Scientist: The target is the UPF0301 protein CMD94_00520, from unclassified Gammaproteobacteria, possibly just one domain of it.

Target sequence: MNNSLKDKFLYFCNAENEEDYFSKTLIYLCESNSEGSFGIIINRTVEIRLKDFFSSASEDIEAKLNKEKIVIGGPVEPMTVYIIHTKDDRFEELISINKNLSISTDINLIKSILDDKGPEEFLVSFGYTGWSKGQLEREILKGSWLITPADKDIIFNTPAIEKINKTSKLAGFDITTVSSNYGNS

Starting 94-residue minibinder: MFERVLEVLFDPEESREREEDAFEAFREYREEGVTAEEVLEAAKAVAREIEENGPSEELEDRLIILTGAGLFYLVFPPGIDPRGAQRRYRFPRN

Folding the sequences together gives this model.
Amino acid sequence: MNNSLKDKFLYFCNAENEEDYFSKTLIYLCESNSEGSFGIIINRTVEIRLKDFFSSASEDIEAKLNKEKIVIGGPVEPMTVYIIHTKDDRFEELISINKNLSISTDINLIKSILDDKGPEEFLVSFGYTGWSKGQLEREILKGSWLITPADKDIIFNTPAIEKINKTSKLAGFDITTVSSNYGNS
Amino acid sequence: MFERVLEVLFDPEESREREEDAFEAFREYREEGVTAEEVLEAAKAVAREIEENGPSEELEDRLIILTGAGLFYLVFPPGIDPRGAQRRYRFPRN
């Protein structure tokens, strides 16, 4: 049995608790090891536009860092930027997710994106969500999370509102219906 | 002109240094009934002041704090205990 949770999507299995922080969220699990797990909510977009703070923001900046490229990744370190991106040797990676994808916190990556010289694909996150040693495994055993295959087109090239539906198509079943019934059983 | 604010937000050492002050501002605003929209409008007003009359340390600091507080409103909708969520969902760093 493969117990690796890394490089998977998580979906919260509690439809009756609409006020839970993770209600209606899809999480990309970027790291999972003996010390814990690190994830990014990938379908919670920001309502504040960064261009509103620029004196002369160009449409190029808005096109490159529009609201579909920026997410609220979780409750931890809300002012810290984490970037999921296709691997690029120019930048130091914080986490190597798989052979194609990394997490970085390097401001030079953001500067490169704004100069139209960034990695091929990226998603910018304010904050993250994590689990301590054994915590995610226990929550999965209690039925709190549904684990599904991850896909980079869902991460980078799918509108936030469509990501759950595309994840269901990839998984071969409606994850919102199954997780609701599963969570009730 | 707004490059200093972006440098703070996109540099993890800088953003972590300012996070506690922004969180305390967020807590105070929420307790006083200030809305996320009001914080955004205040940030835009400071940004316009900087654009029209040039930056100062006080104006840049105020913009950083208002922007950070706005992020906290987005991260912690009403009904969520911010410190409880942060304790429960933290990843150990190497």
């Amino acid at each position: 049995m493969n117990n690796s949770l890394k490089d998977k999507f998580l979906y919260f299995c509690n439809a009756e608790n609409e006020e839970d922080y993770f209600s209606k969220t899809l999480i990309y699990l970027c790291e999972s090891n003996s010390e814990g797990s690190f994830g990014i909510i990938i379908n919670r977009t920001v309502e504040i536009r960064l261009k509103d703070f620029f004196s002369s923001a160009s449409e190029d900046i808005e096109a490159k860092l529009n609201k579909e490229k920026i997410v609220i990744g979780g409750p931890v370190e809300p002012m810290t930027v984490y970037i999921i991106h296709t691997k690029d040797d120019r930048f130091e990676e914080l986490i190597s997710i798989n052979k194609n994808l990394s997490i970085s916190t390097d401001i030079n990556l953001i500067k490169s994106i704004l100069d139209d010289k960034g990695p091929e694909e990226f998603l910018v996150s304010f904050g993250y969500t994590g689990w301590s040693k054994g915590q995610l495994e226990r929550e999965i055993l209690k039925g709190s999370w549904l684990i599904t295959p991850a896909d980079k087109d869902i991460i980078f090239n799918t509108p936030a509102i469509e990501k759950i539906n595309k994840t269901s198509k990839l998984a071969g079943f409606d994850i919102t219906t199954v997780s609701s019934n599963y969570g009730n059983s | 002109m707004f490059e200093r604010v972006l440098e703070v937000l996109f540099d993890p050492e800088e953003s972590r240094e300012r996070e506690e002050d922004a969180f305390e501002a967020f807590r105070e605003y929420r307790e006083e009934g200030v809305t996320a929209e009001e914080v955004l409008e205040a940030a835009k007003a400071v940004a316009r002041e900087i654009e029209e009359n040039g930056p100062s340390e006080e104006l840049e600091d105020r913009l950083i704090i208002l922007t950070g507080a706005g992020l906290f409103y987005l991260v912690f909708p009403p009904g969520i205990d911010p410190r409880g969520a942060q304790r429960r969902y933290r990843f150990p760093r190497n």

How does the binder sit?

Colleague: All structures and binding effects here are computed predictions, not laboratory measurements. The binder's first and third helices meet the target's Phe53, Phe54 and Ile107, while its second and fourth lie against the loop around Pro78 and Met79. In the binder's tail, Tyr89 and Phe91 reach target aromatics, including Trp131 and Tyr128.

Scientist: In the first trial, is binding lower or higher after Lys44Ser?

Colleague: Neither; it is predicted to be essentially the same, so we keep the starting design. Serine in helix 3 gives up lysine's salt bridge to the target's Asp52. Either that bridge adds little, or a new backbone hydrogen bond from binder Leu9 to target Val81 compensates.

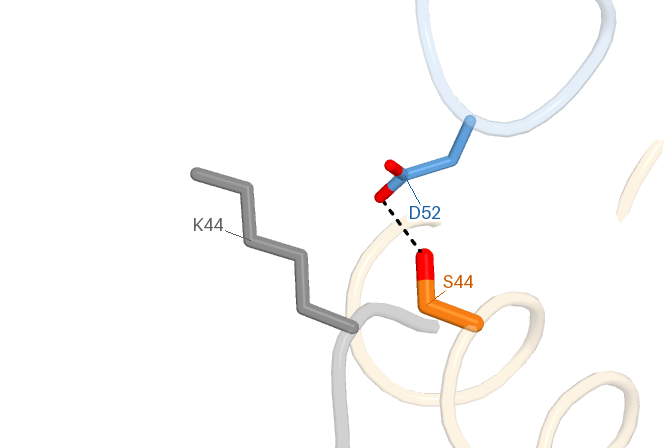
Lys44Ser beside Asp52, with the old side chain gray, the new one orange and target residues blue. Here and below, any dashes link polar atoms that lie close in one sampled model; some don't hold up in repeat predictions, and the text doesn't count them.

Scientist: Suppose I say Ala22Glu impairs recognition. True?

Colleague: True, according to the prediction. Alanine in helix 2 only grazes the target's Met79, whereas glutamate rests against it, and binder Glu19 loses contact with target Glu77. A negative charge may be unwelcome beside a greasy methionine and a nearby acid.

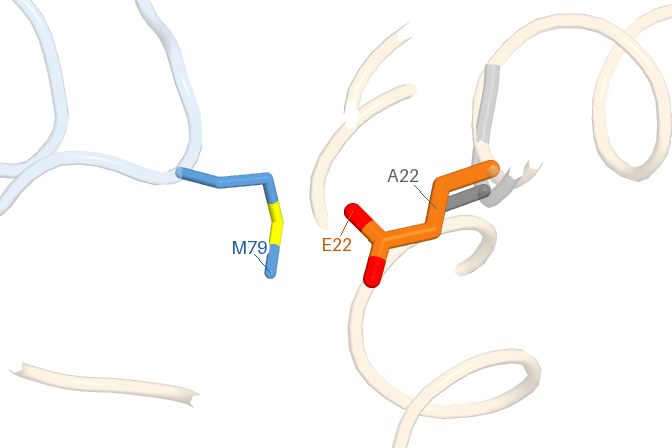
Ala22Glu beside the target's Met79.

Scientist: Does Leu9Glu/Pro12Ile/Arg90Leu favour or disfavour binding?

Colleague: It disfavours predicted binding. The binder shifts, with Glu9 drawing away from the target's Met79 and Val81. Ile12 loosens proline's contact with target Thr105, and Leu90 loosens arginine's with Val76. Any of these mutations could be responsible.

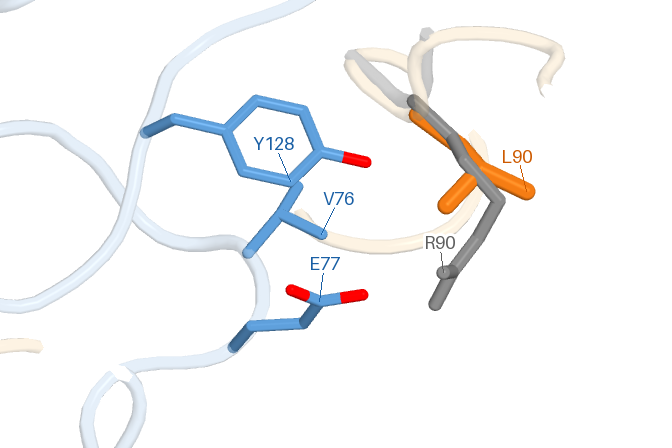
Arg90Leu with the target's Val76, Glu77 and Tyr128.

Scientist: Does the Leu9Phe/Glu51Thr/Pro92Tyr variant gain or lose affinity?

Colleague: Neither; computed affinity hardly changes, and we don't keep it. Phe9 lies more firmly on the target's Met79 than leucine does, but Thr51 gives up the contact with Ser55. In the tail, Tyr92 finds no stable partner where proline brushes target Trp131. Small gains and losses may cancel.

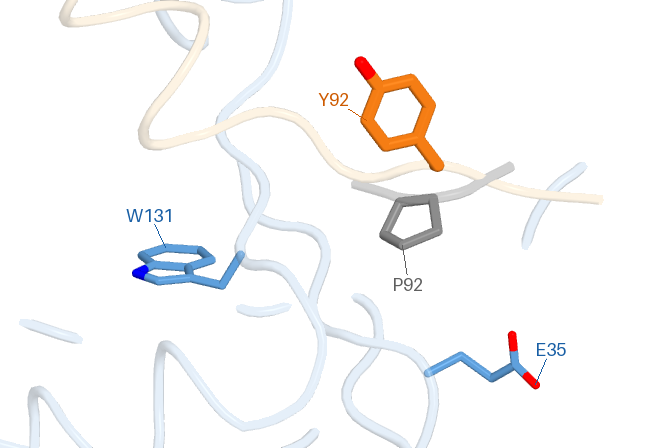
Pro92Tyr with the target's Glu35 and Trp131.

Scientist: True or false: Leu9Ala/Arg18Gln/Leu40Ile makes a weaker binder.

Colleague: True, it is modelled as weaker. Ala9 gains a backbone hydrogen bond to target Val81, and Gln18, like arginine, just skims Met79. In helix 3, Ile40 loses leucine's packing against the target's Ile48 and Phe53, and binder Ala43 also leaves Phe53. Uncovering that hydrophobic patch is a plausible cost, though it isn't tested separately.

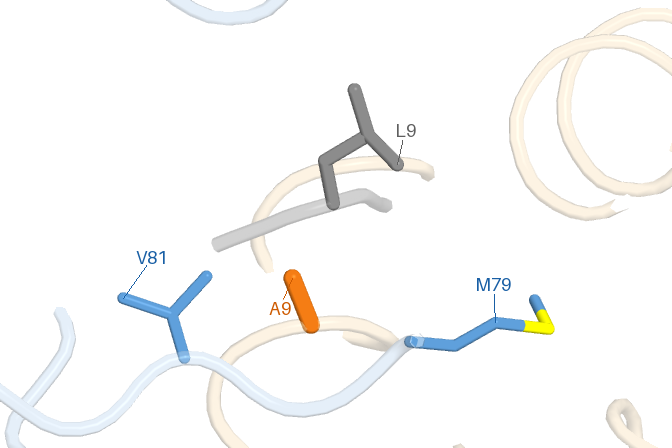
Leu9Ala with the target's Met79 and Val81.

Scientist: Is Phe10Ala/Thr67Leu/Arg93Lys a favourable change?

Colleague: Yes, it is predicted to be favourable and becomes the best design so far. Ala10 keeps the target's Ile107 but gives up Val81 and Ile110. In helix 4, Leu67 presses against target Phe53, which the smaller, polar threonine hardly reaches. Unlike the unengaged arginine, Lys93 forms a salt bridge with target Glu77 and a hydrogen bond with Tyr82. Leucine suits an aromatic surface, but the credit belongs to the whole set.

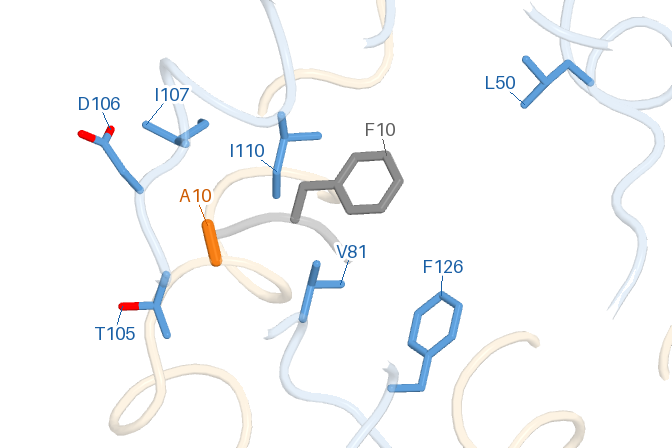
Phe10Ala amid target residues including Val81, Ile107 and Ile110.

Scientist: Building on that, is binding lower or higher with Leu9Met?

Colleague: It is expected to stay about level, so leucine remains. Methionine loses the target's Met79 but preserves both the packing and the backbone hydrogen bond with Val81. Either flexible hydrophobic side chain seems adequate here in helix 1.

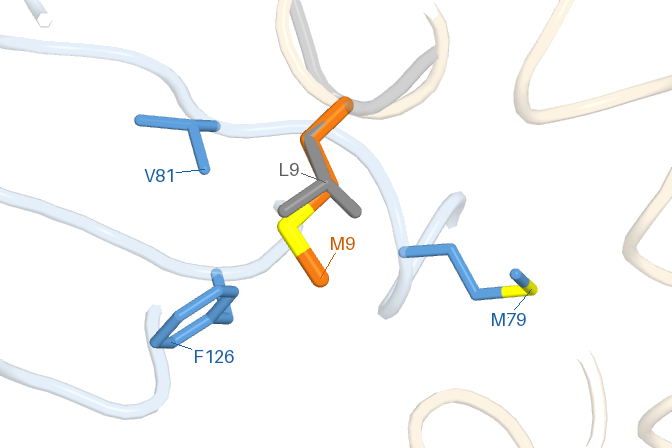
Leu9Met with the target's Met79, Val81 and Phe126.

Scientist: Would Pro12Gln/Lys44Arg/Glu51Asp impair recognition?

Colleague: Yes, severely, in the prediction. Gln12 loses proline's packing on the target's Thr80 and Thr105, and Arg44 leaves Asp52 and Phe53. The shorter Asp51 trades hydrogen bonds with target Ser55 for a salt bridge with Arg49. Preserving charge doesn't ensure the same contacts, though the damage can't be assigned to one mutation.

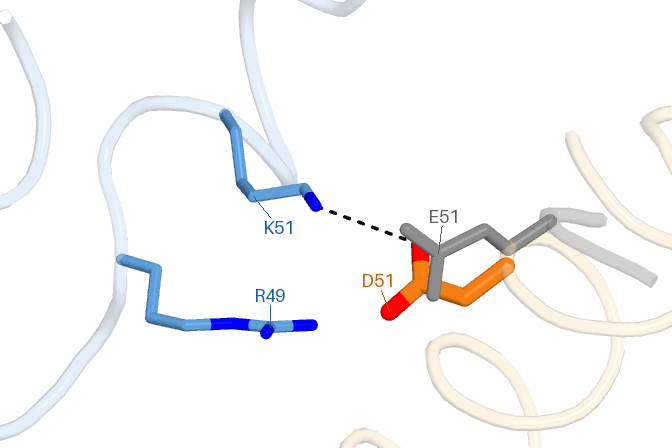
Glu51Asp with the target's Arg49 and Lys51, the old binder laid onto the new pose.

Scientist: Does Leu71Asn help or hinder binding?

Colleague: It hinders modelled binding. Leucine in helix 4 nestles against the target's Met79 and Phe126. Asparagine abandons both and hydrogen-bonds to the backbone of Pro78, which apparently doesn't repay the lost hydrophobic contact.

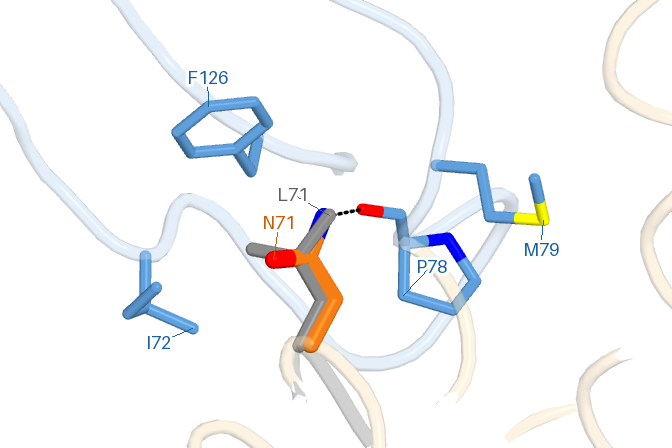
Leu71Asn with the target's Ile72, Pro78, Met79 and Phe126.

Scientist: Tell me whether Glu3Leu gains or loses affinity.

Colleague: It loses predicted affinity. Glutamate in helix 1 pairs with the target's Lys111. Leucine instead leans on target Leu114, which binder Leu6 then loses, and binder Phe2 moves off target Phe53. The charge pair may help hold this end in position.

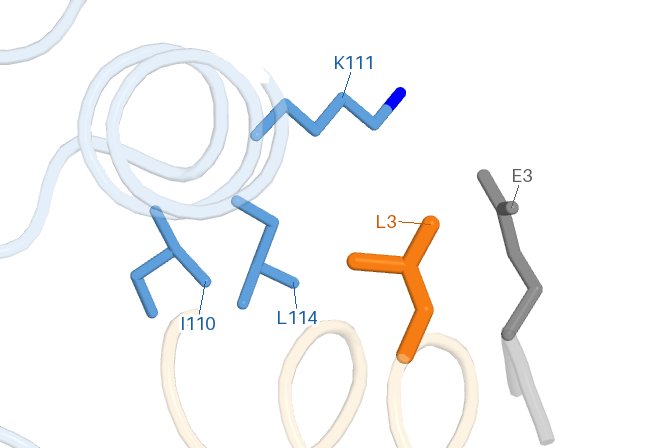
Glu3Leu with the target's Ile110, Lys111 and Leu114, the old binder laid onto the new pose.

Scientist: True or false: Leu9Pro/Glu51Arg/Phe91Asp weakens the binder.

Colleague: True, predicted binding is much weaker. The binder moves, and Pro9, which has no backbone amide hydrogen to donate, loses the target's Val81. Arg51 loses the hydrogen bonds to target Ser55. Asp91 keeps none of phenylalanine's contacts with target Gly36, Ser37, Phe38 and Tyr128. Each loss could contribute.

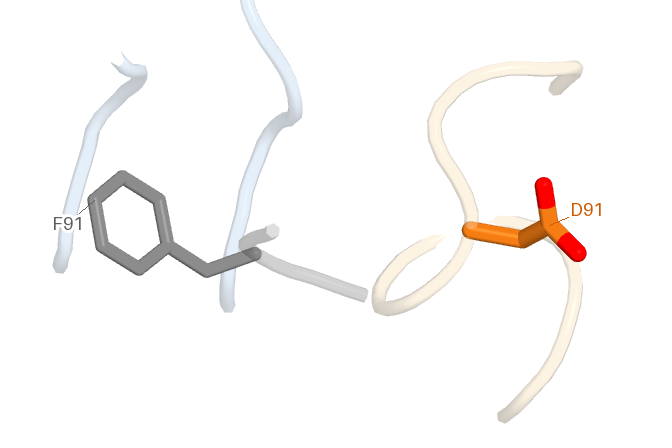
Phe91Asp, with the old binder laid onto the new pose.

Scientist: Could you say whether Pro92Arg is favourable?

Colleague: It comes out neutral in the prediction and isn't carried forward. Arginine leaves proline's place on the target's Ser132 and only brushes Glu35. The neighbouring binder Lys93 also loses target Glu77, Tyr82 and Tyr128, suggesting that the tail's tip contributes little.

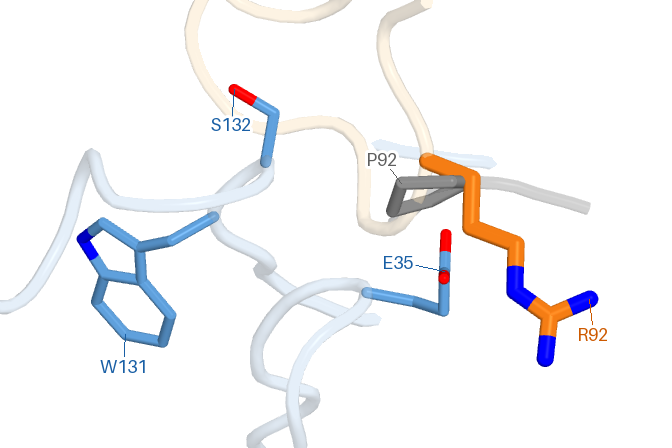
Pro92Arg with the target's Glu35, Trp131 and Ser132.

Scientist: Is binding lower or higher after Val75Ala?

Colleague: Higher, as computed, making this the best design so far. At the end of helix 4, alanine keeps the backbone hydrogen bond to the target's Tyr21 but sheds valine's packing on Ile72 and Pro75. Meanwhile, binder Val5, Leu6 and Leu9 settle onto target Phe54. Less bulk may let the binder seat better, though the local contacts alone don't explain the gain.

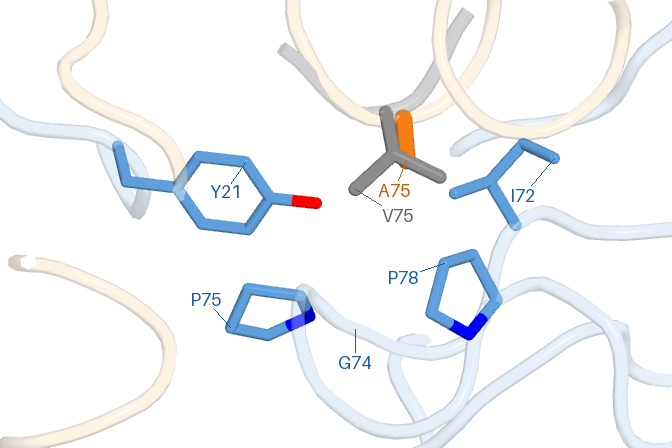
Val75Ala with target residues including Tyr21, Ile72 and Pro75.

Scientist: On that design, I claim Leu9Met/Glu14Leu/Lys93Arg impairs recognition. True?

Colleague: Not true; modelled recognition stays steady, and the set isn't kept. Met9 adds the target's Met79 and Phe126 to leucine's contacts, while position 14 stays off the interface. Arg93 reaches target Glu77 and Tyr82, which lysine no longer holds in the best design so far. These extra contacts bring no evident benefit.

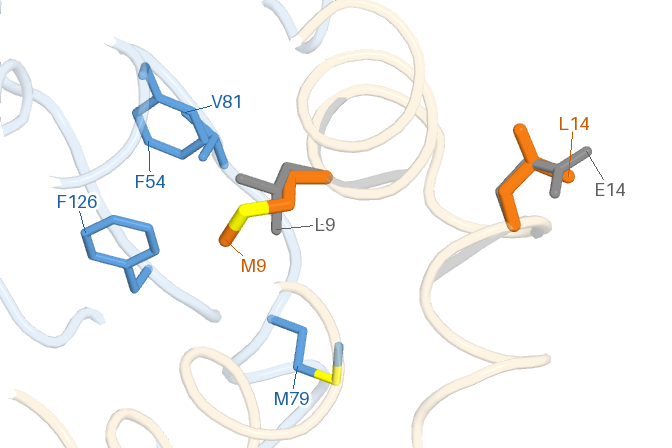
Leu9Met and Glu14Leu with the target's Phe54, Met79, Val81 and Phe126.

Scientist: Does Glu3Leu/Ile65Asp/Ala75Val favour or disfavour binding?

Colleague: It strongly disfavours predicted binding. Leu3 forfeits the salt bridge to target Lys111. Val75 regains the target's Ile72 and Pro75, while binder Val5 and Leu9 leave target Phe54. Both results fit the earlier single mutations. Position 65 has no lasting target contact either way, but a charge there might disturb the binder's own fold.

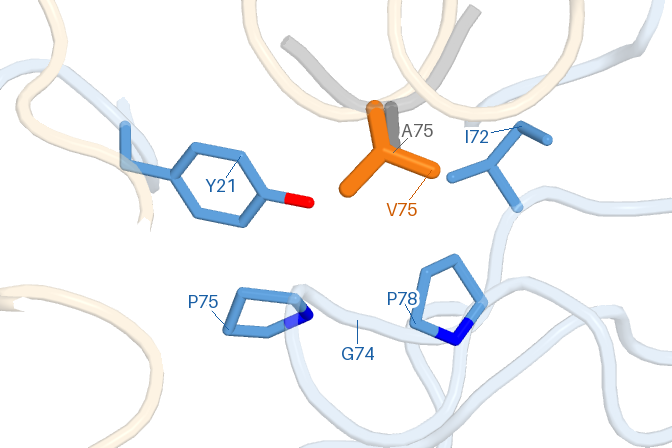
Ala75Val with target residues including Tyr21, Ile72 and Pro75.

Scientist: Which design is best overall?

Colleague: The one carrying Phe10Ala/Thr67Leu/Val75Ala/Arg93Lys. It is predicted to bind better than the start, with a confidently modelled interface.

Its sequence: MFERVLEVLADPEESREREEDAFEAFREYREEGVTAEEVLEAAKAVAREIEENGPSEELEDRLIILLGAGLFYLAFPPGIDPRGAQRRYRFPKN

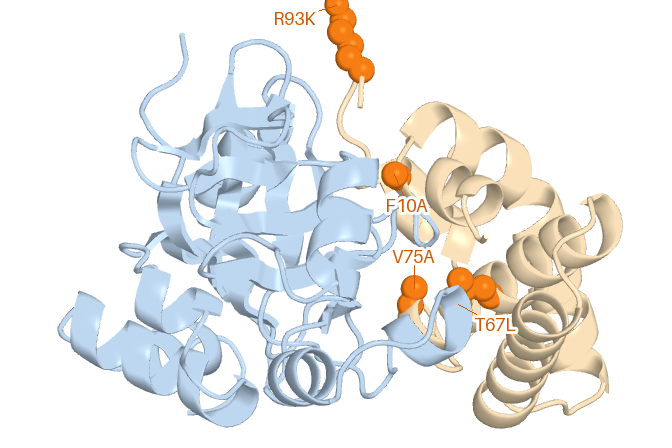
The whole final complex, target pale blue and binder pale orange, with side chains that differ from the start as orange spheres.

Scientist: So what does this target want from a binder?

Colleague: The predictions favour hydrophobic cover for its Phe53, Phe54 and Ile107, supplied by binder residues such as Leu6, Leu9 and Leu67. The clearest preferences, from single mutations, are leucine at binder position 71 near target Phe126, glutamate at 3 facing Lys111, and small alanines at 22 and 75. Leucine or methionine serves at 9, with its backbone bonded to target Val81.

The binder's Tyr89 and Phe91 appear to anchor the tail among target aromatics, although neither is tested alone, while positions 92 and 93 look tolerant. The predictions discourage glutamate at 22, asparagine at 71, leucine at 3 and valine at 75. Proline at 9 and aspartate at 91 are also suspect, on evidence from a combined change only.